The target, a STAS/SEC14 domain-containing protein from Hymenobacter: MVHLASFPFVTFYLHDIGCNALEAVWGDYVSSSFFREAVLQAVTYVQQYQTTGWVADDRRLGPMEREDLAWVGTHILPALAAGGLRRLAMLESEDWLNRALIQEEYTYPVESLPIELRYFTDVHAARAWACSPPATP

The starting design, a 76-residue minibinder: SKKDKLSPEAQEILEELEALVDEIIEEKKENGGKLDVDKLLKARKMFQKIMDEMQKNGIDNEEFKKLYDKFKEAMR

Predicted complex (target, then binder):
Amino acid sequence: MVHLASFPFVTFYLHDIGCNALEAVWGDYVSSSFFREAVLQAVTYVQQYQTTGWVADDRRLGPMEREDLAWVGTHILPALAAGGLRRLAMLESEDWLNRALIQEEYTYPVESLPIELRYFTDVHAARAWACSPPATP
Amino acid sequence: SKKDKLSPEAQEILEELEALVDEIIEEKKENGGKLDVDKLLKARKMFQKIMDEMQKNGIDNEEFKKLYDKFKEAMR
Repeated sequence: MVHLASFPFVTFYLHDIGCNALEAVWGDYVSSSFFREAVLQAVTYVQQYQTTGWVADDRRLGPMEREDLAWVGTHILPALAAGGLRRLAMLESEDWLNRALIQEEYTYPVESLPIELRYFTDVHAARAWACSPPATP
Repeated sequence: SKKDKLSPEAQEILEELEALVDEIIEEKKENGGKLDVDKLLKARKMFQKIMDEMQKNGIDNEEFKKLYDKFKEAMR
């Protein structure tokens, strides 16, 4: 993996040749405004690097607010799909309410998109799946 | 000097949040570990309001950070 950029409380990596994936590693103390700014930058990276996979490492992500996650489901997932993203691997947050809110806010929007969403507890499994080529139409 | 003071509005939110977190912790103890999700969601929104001000303005408030860590530990 190559370090791509650091924001407050999130770091982006681009995977090596042969693994077409972006990886975001979240920390704690993430404000709504910095969260939304960082997620918008991730949309740009997906378009710029034409990544088909994304590993969202939420294991250390602190308590999230419902409206930010709803905004991701409603606005960001469609933008990612339009940019060419096909596989979203979620490393589950240790915060049980984060897990519940993410499931509530992402499941319905993703049903209408060409994105496969899967949940993982093992980082190596998440990376292996996200790096796999999506099924072509 | 260092930026460690919240705005009057954020300080008021922090004081209300201290009471809410204590209430959540006490109720968890009294209800066999059961948590009131509506209160948890309210607390999360209040924490985010203060945190957003702190991060945008470069504020490092120790009282906030201690309360945030107390809340996270209680919810584990």

The site spans three stretches of the target: D28 to F34, which includes three serines; G62 to E67; and E94 to L101, where acidic residues adjoin the hydrophobic W96 and L97. The binder faces them mainly with its second and third helices. All structures and outcomes here are computed predictions, judged at the interface, rather than measurements. Each variant is compared with the baseline, the best design so far, and every replacement is in the binder.

What does K65→I/Y68→F do in the third helix?

Result: Predicted affinity is much lower. Without the tyrosine hydroxyl, position 68 loses its hydrogen bond to target D28, though the ring still rests against Y29 and P63. Position 65 gives up a faint contact with target Y29, and binder D69 loses its hydrogen bond to that residue. The hydroxyl may matter, but the two replacements cannot be separated.

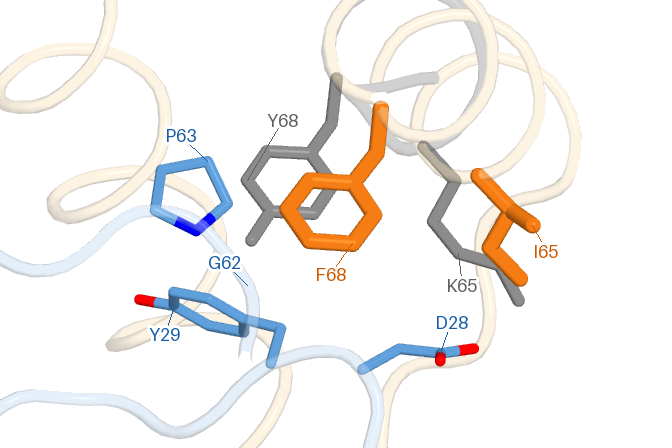
Y68→F/K65→I near target D28, Y29 and P63, with old side chains gray, new ones orange and target residues blue. Only one of the repeated predictions is pictured each time, with dashes for its possible hydrogen bonds; the text counts only contacts that most of the models share.

How does M51→D fare in the second helix?

Result: The variant is a far poorer predicted binder. M51 lies against target Y29 and S31, whereas with aspartate the binder cannot be placed reliably. Burying a short, charged group where a nonpolar one fits is probably costly.

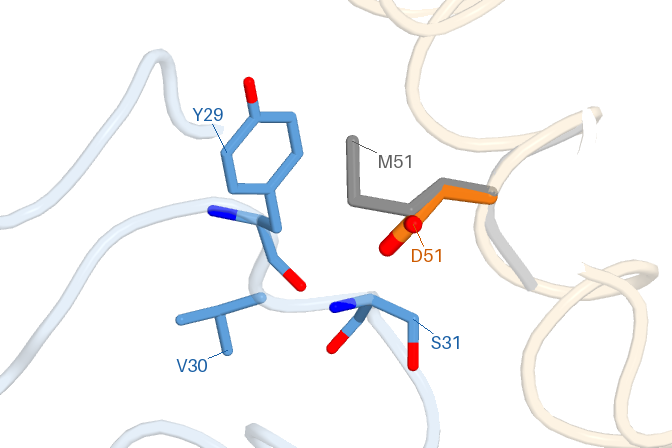
M51→D laid onto the baseline's pose, beside target Y29, V30 and S31.

What follows from Q48→E, one helical turn away?

Result: Predicted affinity falls sharply. Q48 hydrogen-bonds to target S32 and the backbone of V30 and S32, while touching E65. The variant yields no trustworthy arrangement to inspect, but glutamate lacks the amide's hydrogen-bond donor and might be repelled by target E65.

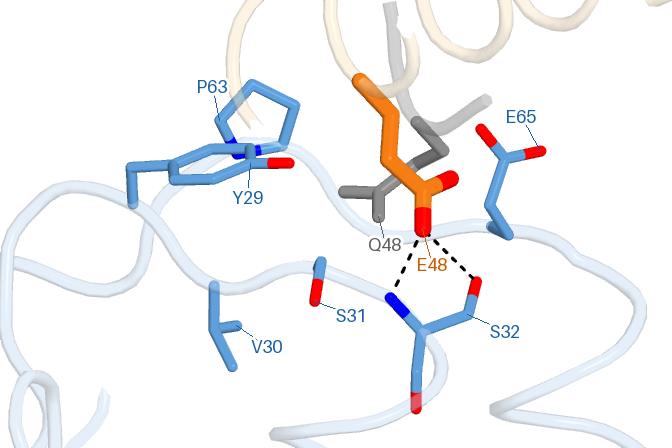
Q48→E among target V30, S31, S32 and E65.

What about R44→K, which keeps the positive charge in the second helix?

Result: Predicted affinity is lower. Like arginine, lysine lies against target P63 and L97, forms a salt bridge with D95 and hydrogen-bonds to N98. It misses the bond to the target's M64 backbone, suggesting that arginine's broad, branched tip joins partners that a single amine cannot span.

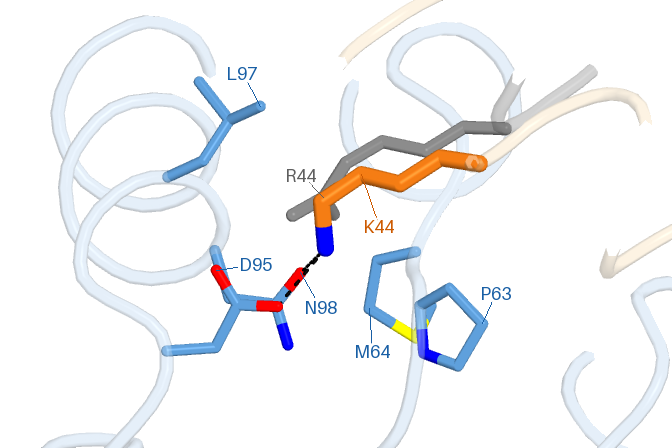
R44→K with target P63, M64, D95, L97 and N98.

How does an aromatic side chain, R44→Y, behave there?

Result: This is a much poorer predicted binder. Tyrosine reaches target L101 and hydrogen-bonds to D95 and the N98 backbone, but the salt bridge and the M64 bond disappear. Its nonpolar surface apparently does not make up for them.

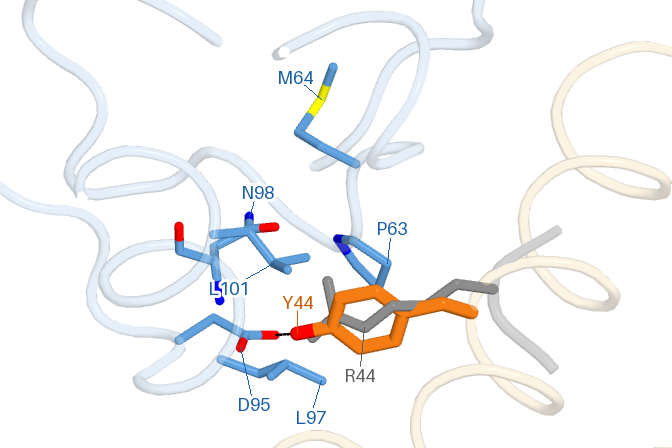
R44→Y with target M64, D95, N98 and L101.

What happens with D69→P in the third helix?

Result: Predicted affinity drops. The hydrogen bond to target Y29 goes, and binder Y68 and K72 both lose contact with target P63. Proline lacks a backbone NH and may distort the helix that carries these neighbours.

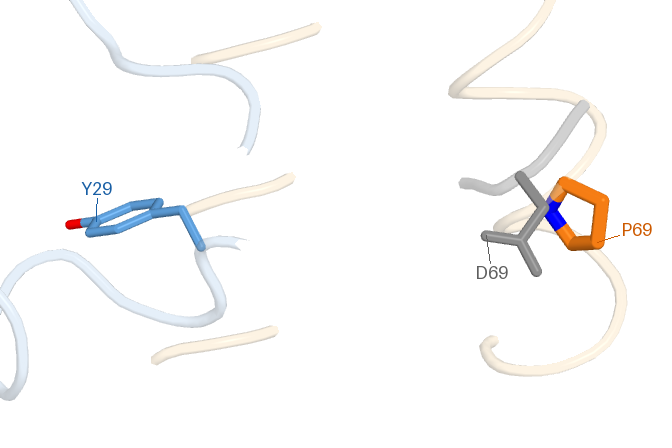
D69→P beside target Y29.

What is the effect of D52→T in the second helix?

Result: The variant has far lower predicted affinity. D52 hydrogen-bonds to both the side chain and backbone of target S33, while threonine only grazes S31. A carboxylate seems well suited to the hydroxyl and backbone donors near the start of this target helix.

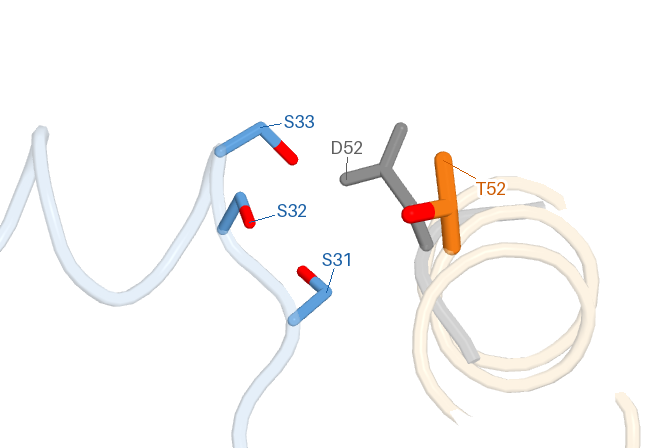
D52→T near target S31, S32 and S33.

How does the same helix respond to Q48→S/K56→R?

Result: Predicted affinity is higher, and both replacements enter the baseline. S48 keeps a hydrogen bond to the target's S32 backbone and adds one to E65, a natural partner for a hydroxyl. Where K56 only brushes target S33, R56 hydrogen-bonds to it and leans on F34. Elsewhere, binder L41 shifts from target L101 to R66, and binder D69 lets go of target Y29. Either replacement, or both, could account for the gain.

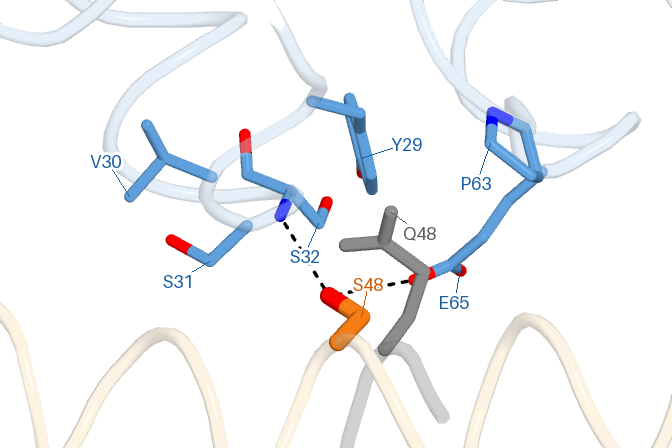
Q48→S among target V30, S31, S32 and E65.

What comes of changing both contact helices with L41→D/Y68→G?

Result: The pair makes a far poorer predicted binder. Position 41 exchanges its contact with target R66 for a negative charge close to E67. Glycine removes the ring that meets target D28 and P63, although its backbone bonds to Y29. Charge repulsion, lost packing and a more flexible helix could all contribute.

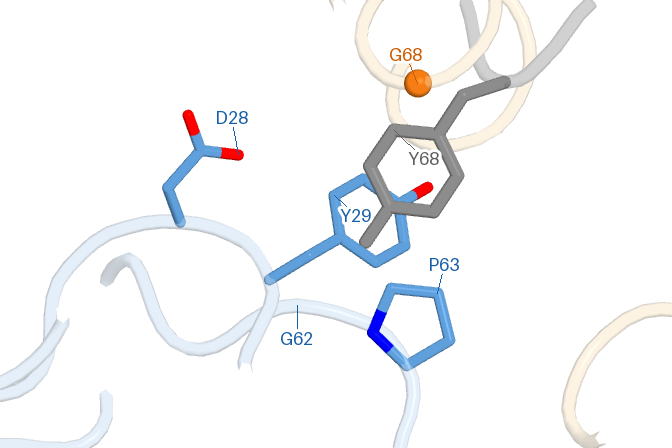
Y68→G near target D28, Y29, G62 and P63.

How does R44→K fare on the updated baseline?

Result: Here predicted affinity is much lower. Lysine again keeps the salt bridge to target D95 and misses the M64 backbone. Binder L41 and K72 also lose their respective contacts with target R66 and P63. The repeat supports the idea that charge alone is insufficient at position 44.

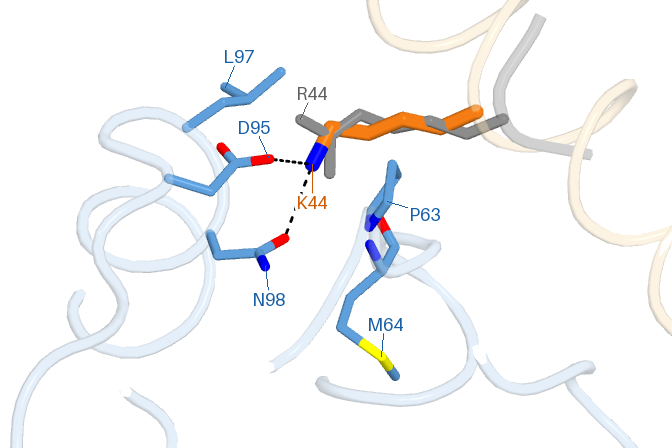
R44→K beside target P63, M64, D95 and N98.

And what does R44→F do?

Result: Predicted affinity declines steeply. No dependable bound structure emerges, so the new contacts are unknown. Phenylalanine can supply neither arginine's salt bridge nor its hydrogen bonds, which is a likely reason.

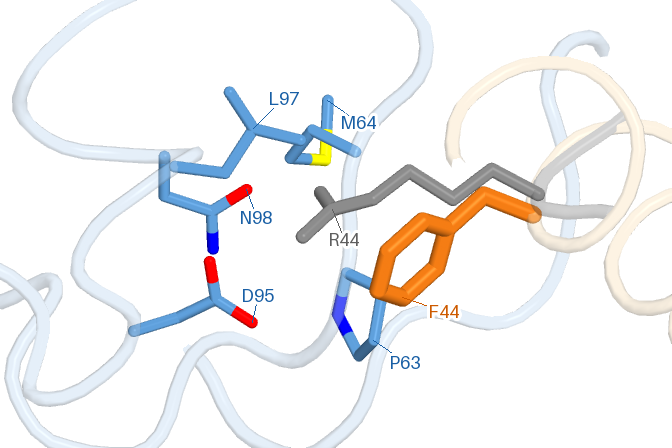
R44→F laid onto the baseline's pose, near target P63, M64, D95, L97 and N98.

What happens with K28→A, in the first helix?

Result: The variant is a better predicted binder and becomes the baseline. Neither side chain makes lasting contact with the target. Elsewhere, binder K45 gains a salt bridge to target E65, and binder M75 meets target D95 and now bonds to W96 backbone to backbone. Binder S48 loses its bond to the target's S32 backbone. Any effect seems indirect, and the contacts do not reveal its cause.

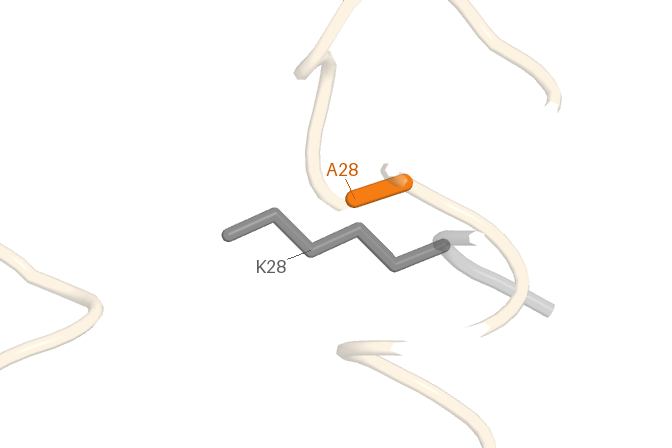
K28→A, with no target residue close enough to be drawn.

How does a smaller polar residue, Y68→N, work in the third helix?

Result: Predicted affinity is lower. Tyrosine hydrogen-bonds to target D28 and sits against P63, whereas asparagine just skims Y29 and P63. It is probably too short to do the same job.

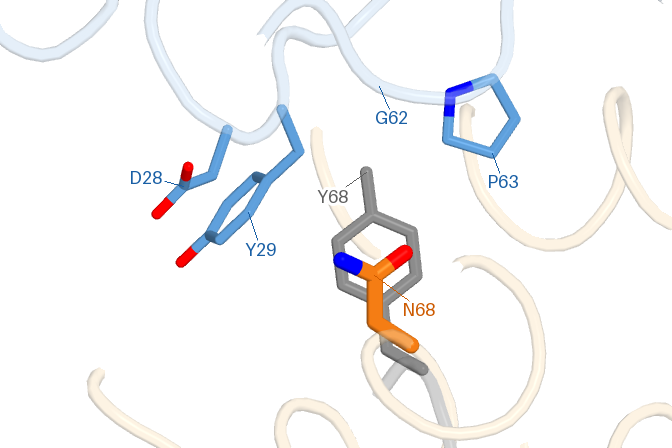
Y68→N near target D28, Y29 and P63.

What about L41→F/R76→K, in the second helix and at the binder's C-terminus?

Result: This variant is a poorer predicted binder. F41 keeps contact with target R66 and adds L97 and L101, while K76 preserves the salt bridge to target E94. However, binder Y68 loses its hydrogen bond to target D28. Added contacts need not mean improvement, and neither replacement can be singled out.

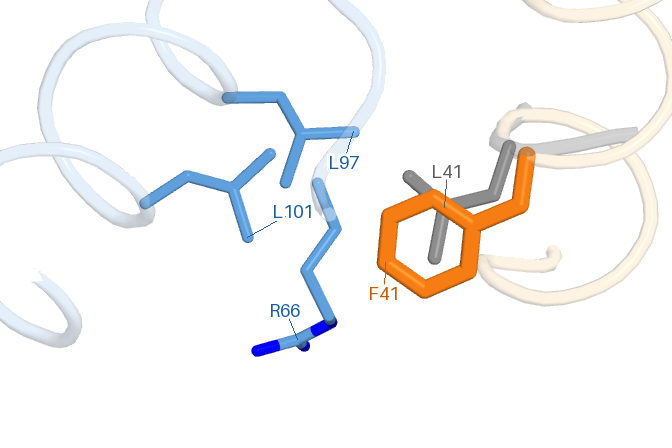
L41→F with target R66, L97 and L101.

How does the combination D69→N/R76→K perform?

Result: Predicted affinity goes down. Position 69 has no stable target contact before or after, while the salt bridge from binder R76 to target E94 fades to a glancing touch with lysine. That loss is a plausible cause, though N69 may contribute.

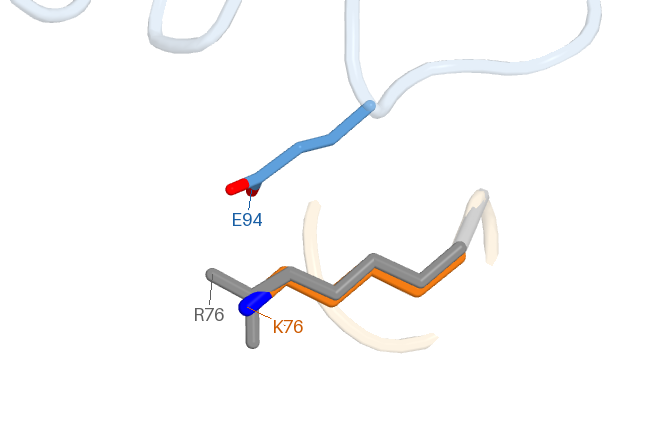
R76→K beside target E94.

What does F47→H/R76→K do?

Result: Predicted affinity is much lower. Again, lysine hardly reaches target E94. Position 47, in the second helix, has no persistent target contact in either form, so the contacts do not explain the size of the drop. The more polar histidine might disturb the binder's own packing.

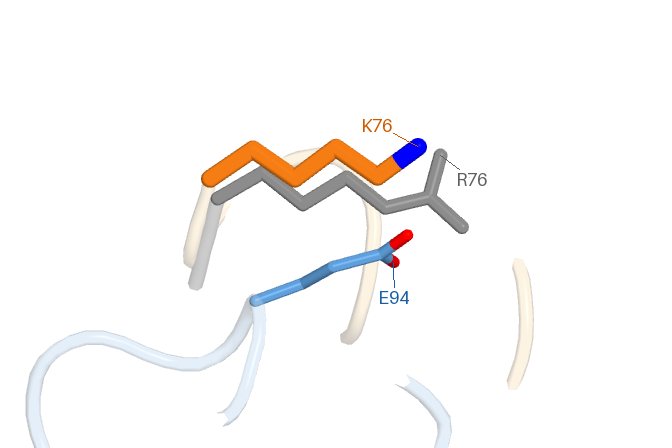
R76→K and target E94.

The best design overall carries K28→A/Q48→S/K56→R and is a far better predicted binder than the start, with a confidently modelled interface: SKKDKLSPEAQEILEELEALVDEIIEEAKENGGKLDVDKLLKARKMFSKIMDEMQRNGIDNEEFKKLYDKFKEAMR

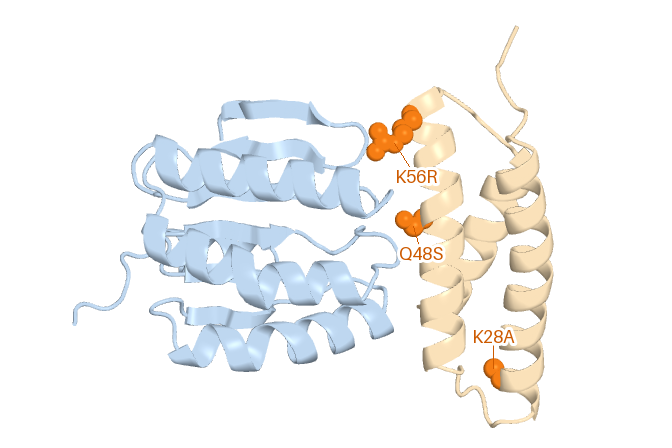
The whole final complex, with the target pale blue, the binder pale orange and side chains that differ from the start as orange spheres.

The predictions favor a second helix built around arginine at binder position 44, linking target D95, N98 and the M64 backbone. Along that helix, they favor nonpolar methionine at 51, aspartate at 52 for the target's serines, and serine at 48 together with arginine at 56, facing target E65 and S33/F34 respectively. Tyrosine at binder position 68 suits target D28 and P63. Arginine at 76 appears useful against target E94, although it is never changed alone, and alanine at binder position 28 helps from outside the interface. Binder L35, L40 and M75 cover the target's W96/L97 patch, but their alternatives are untested.

The predictions disfavor lysine or aromatic rings at binder position 44, acids at 48 or 51, threonine at 52, asparagine at 68 and proline at 69. Paired replacements also caution against aspartate or phenylalanine at 41, histidine at 47, and phenylalanine or glycine at 68.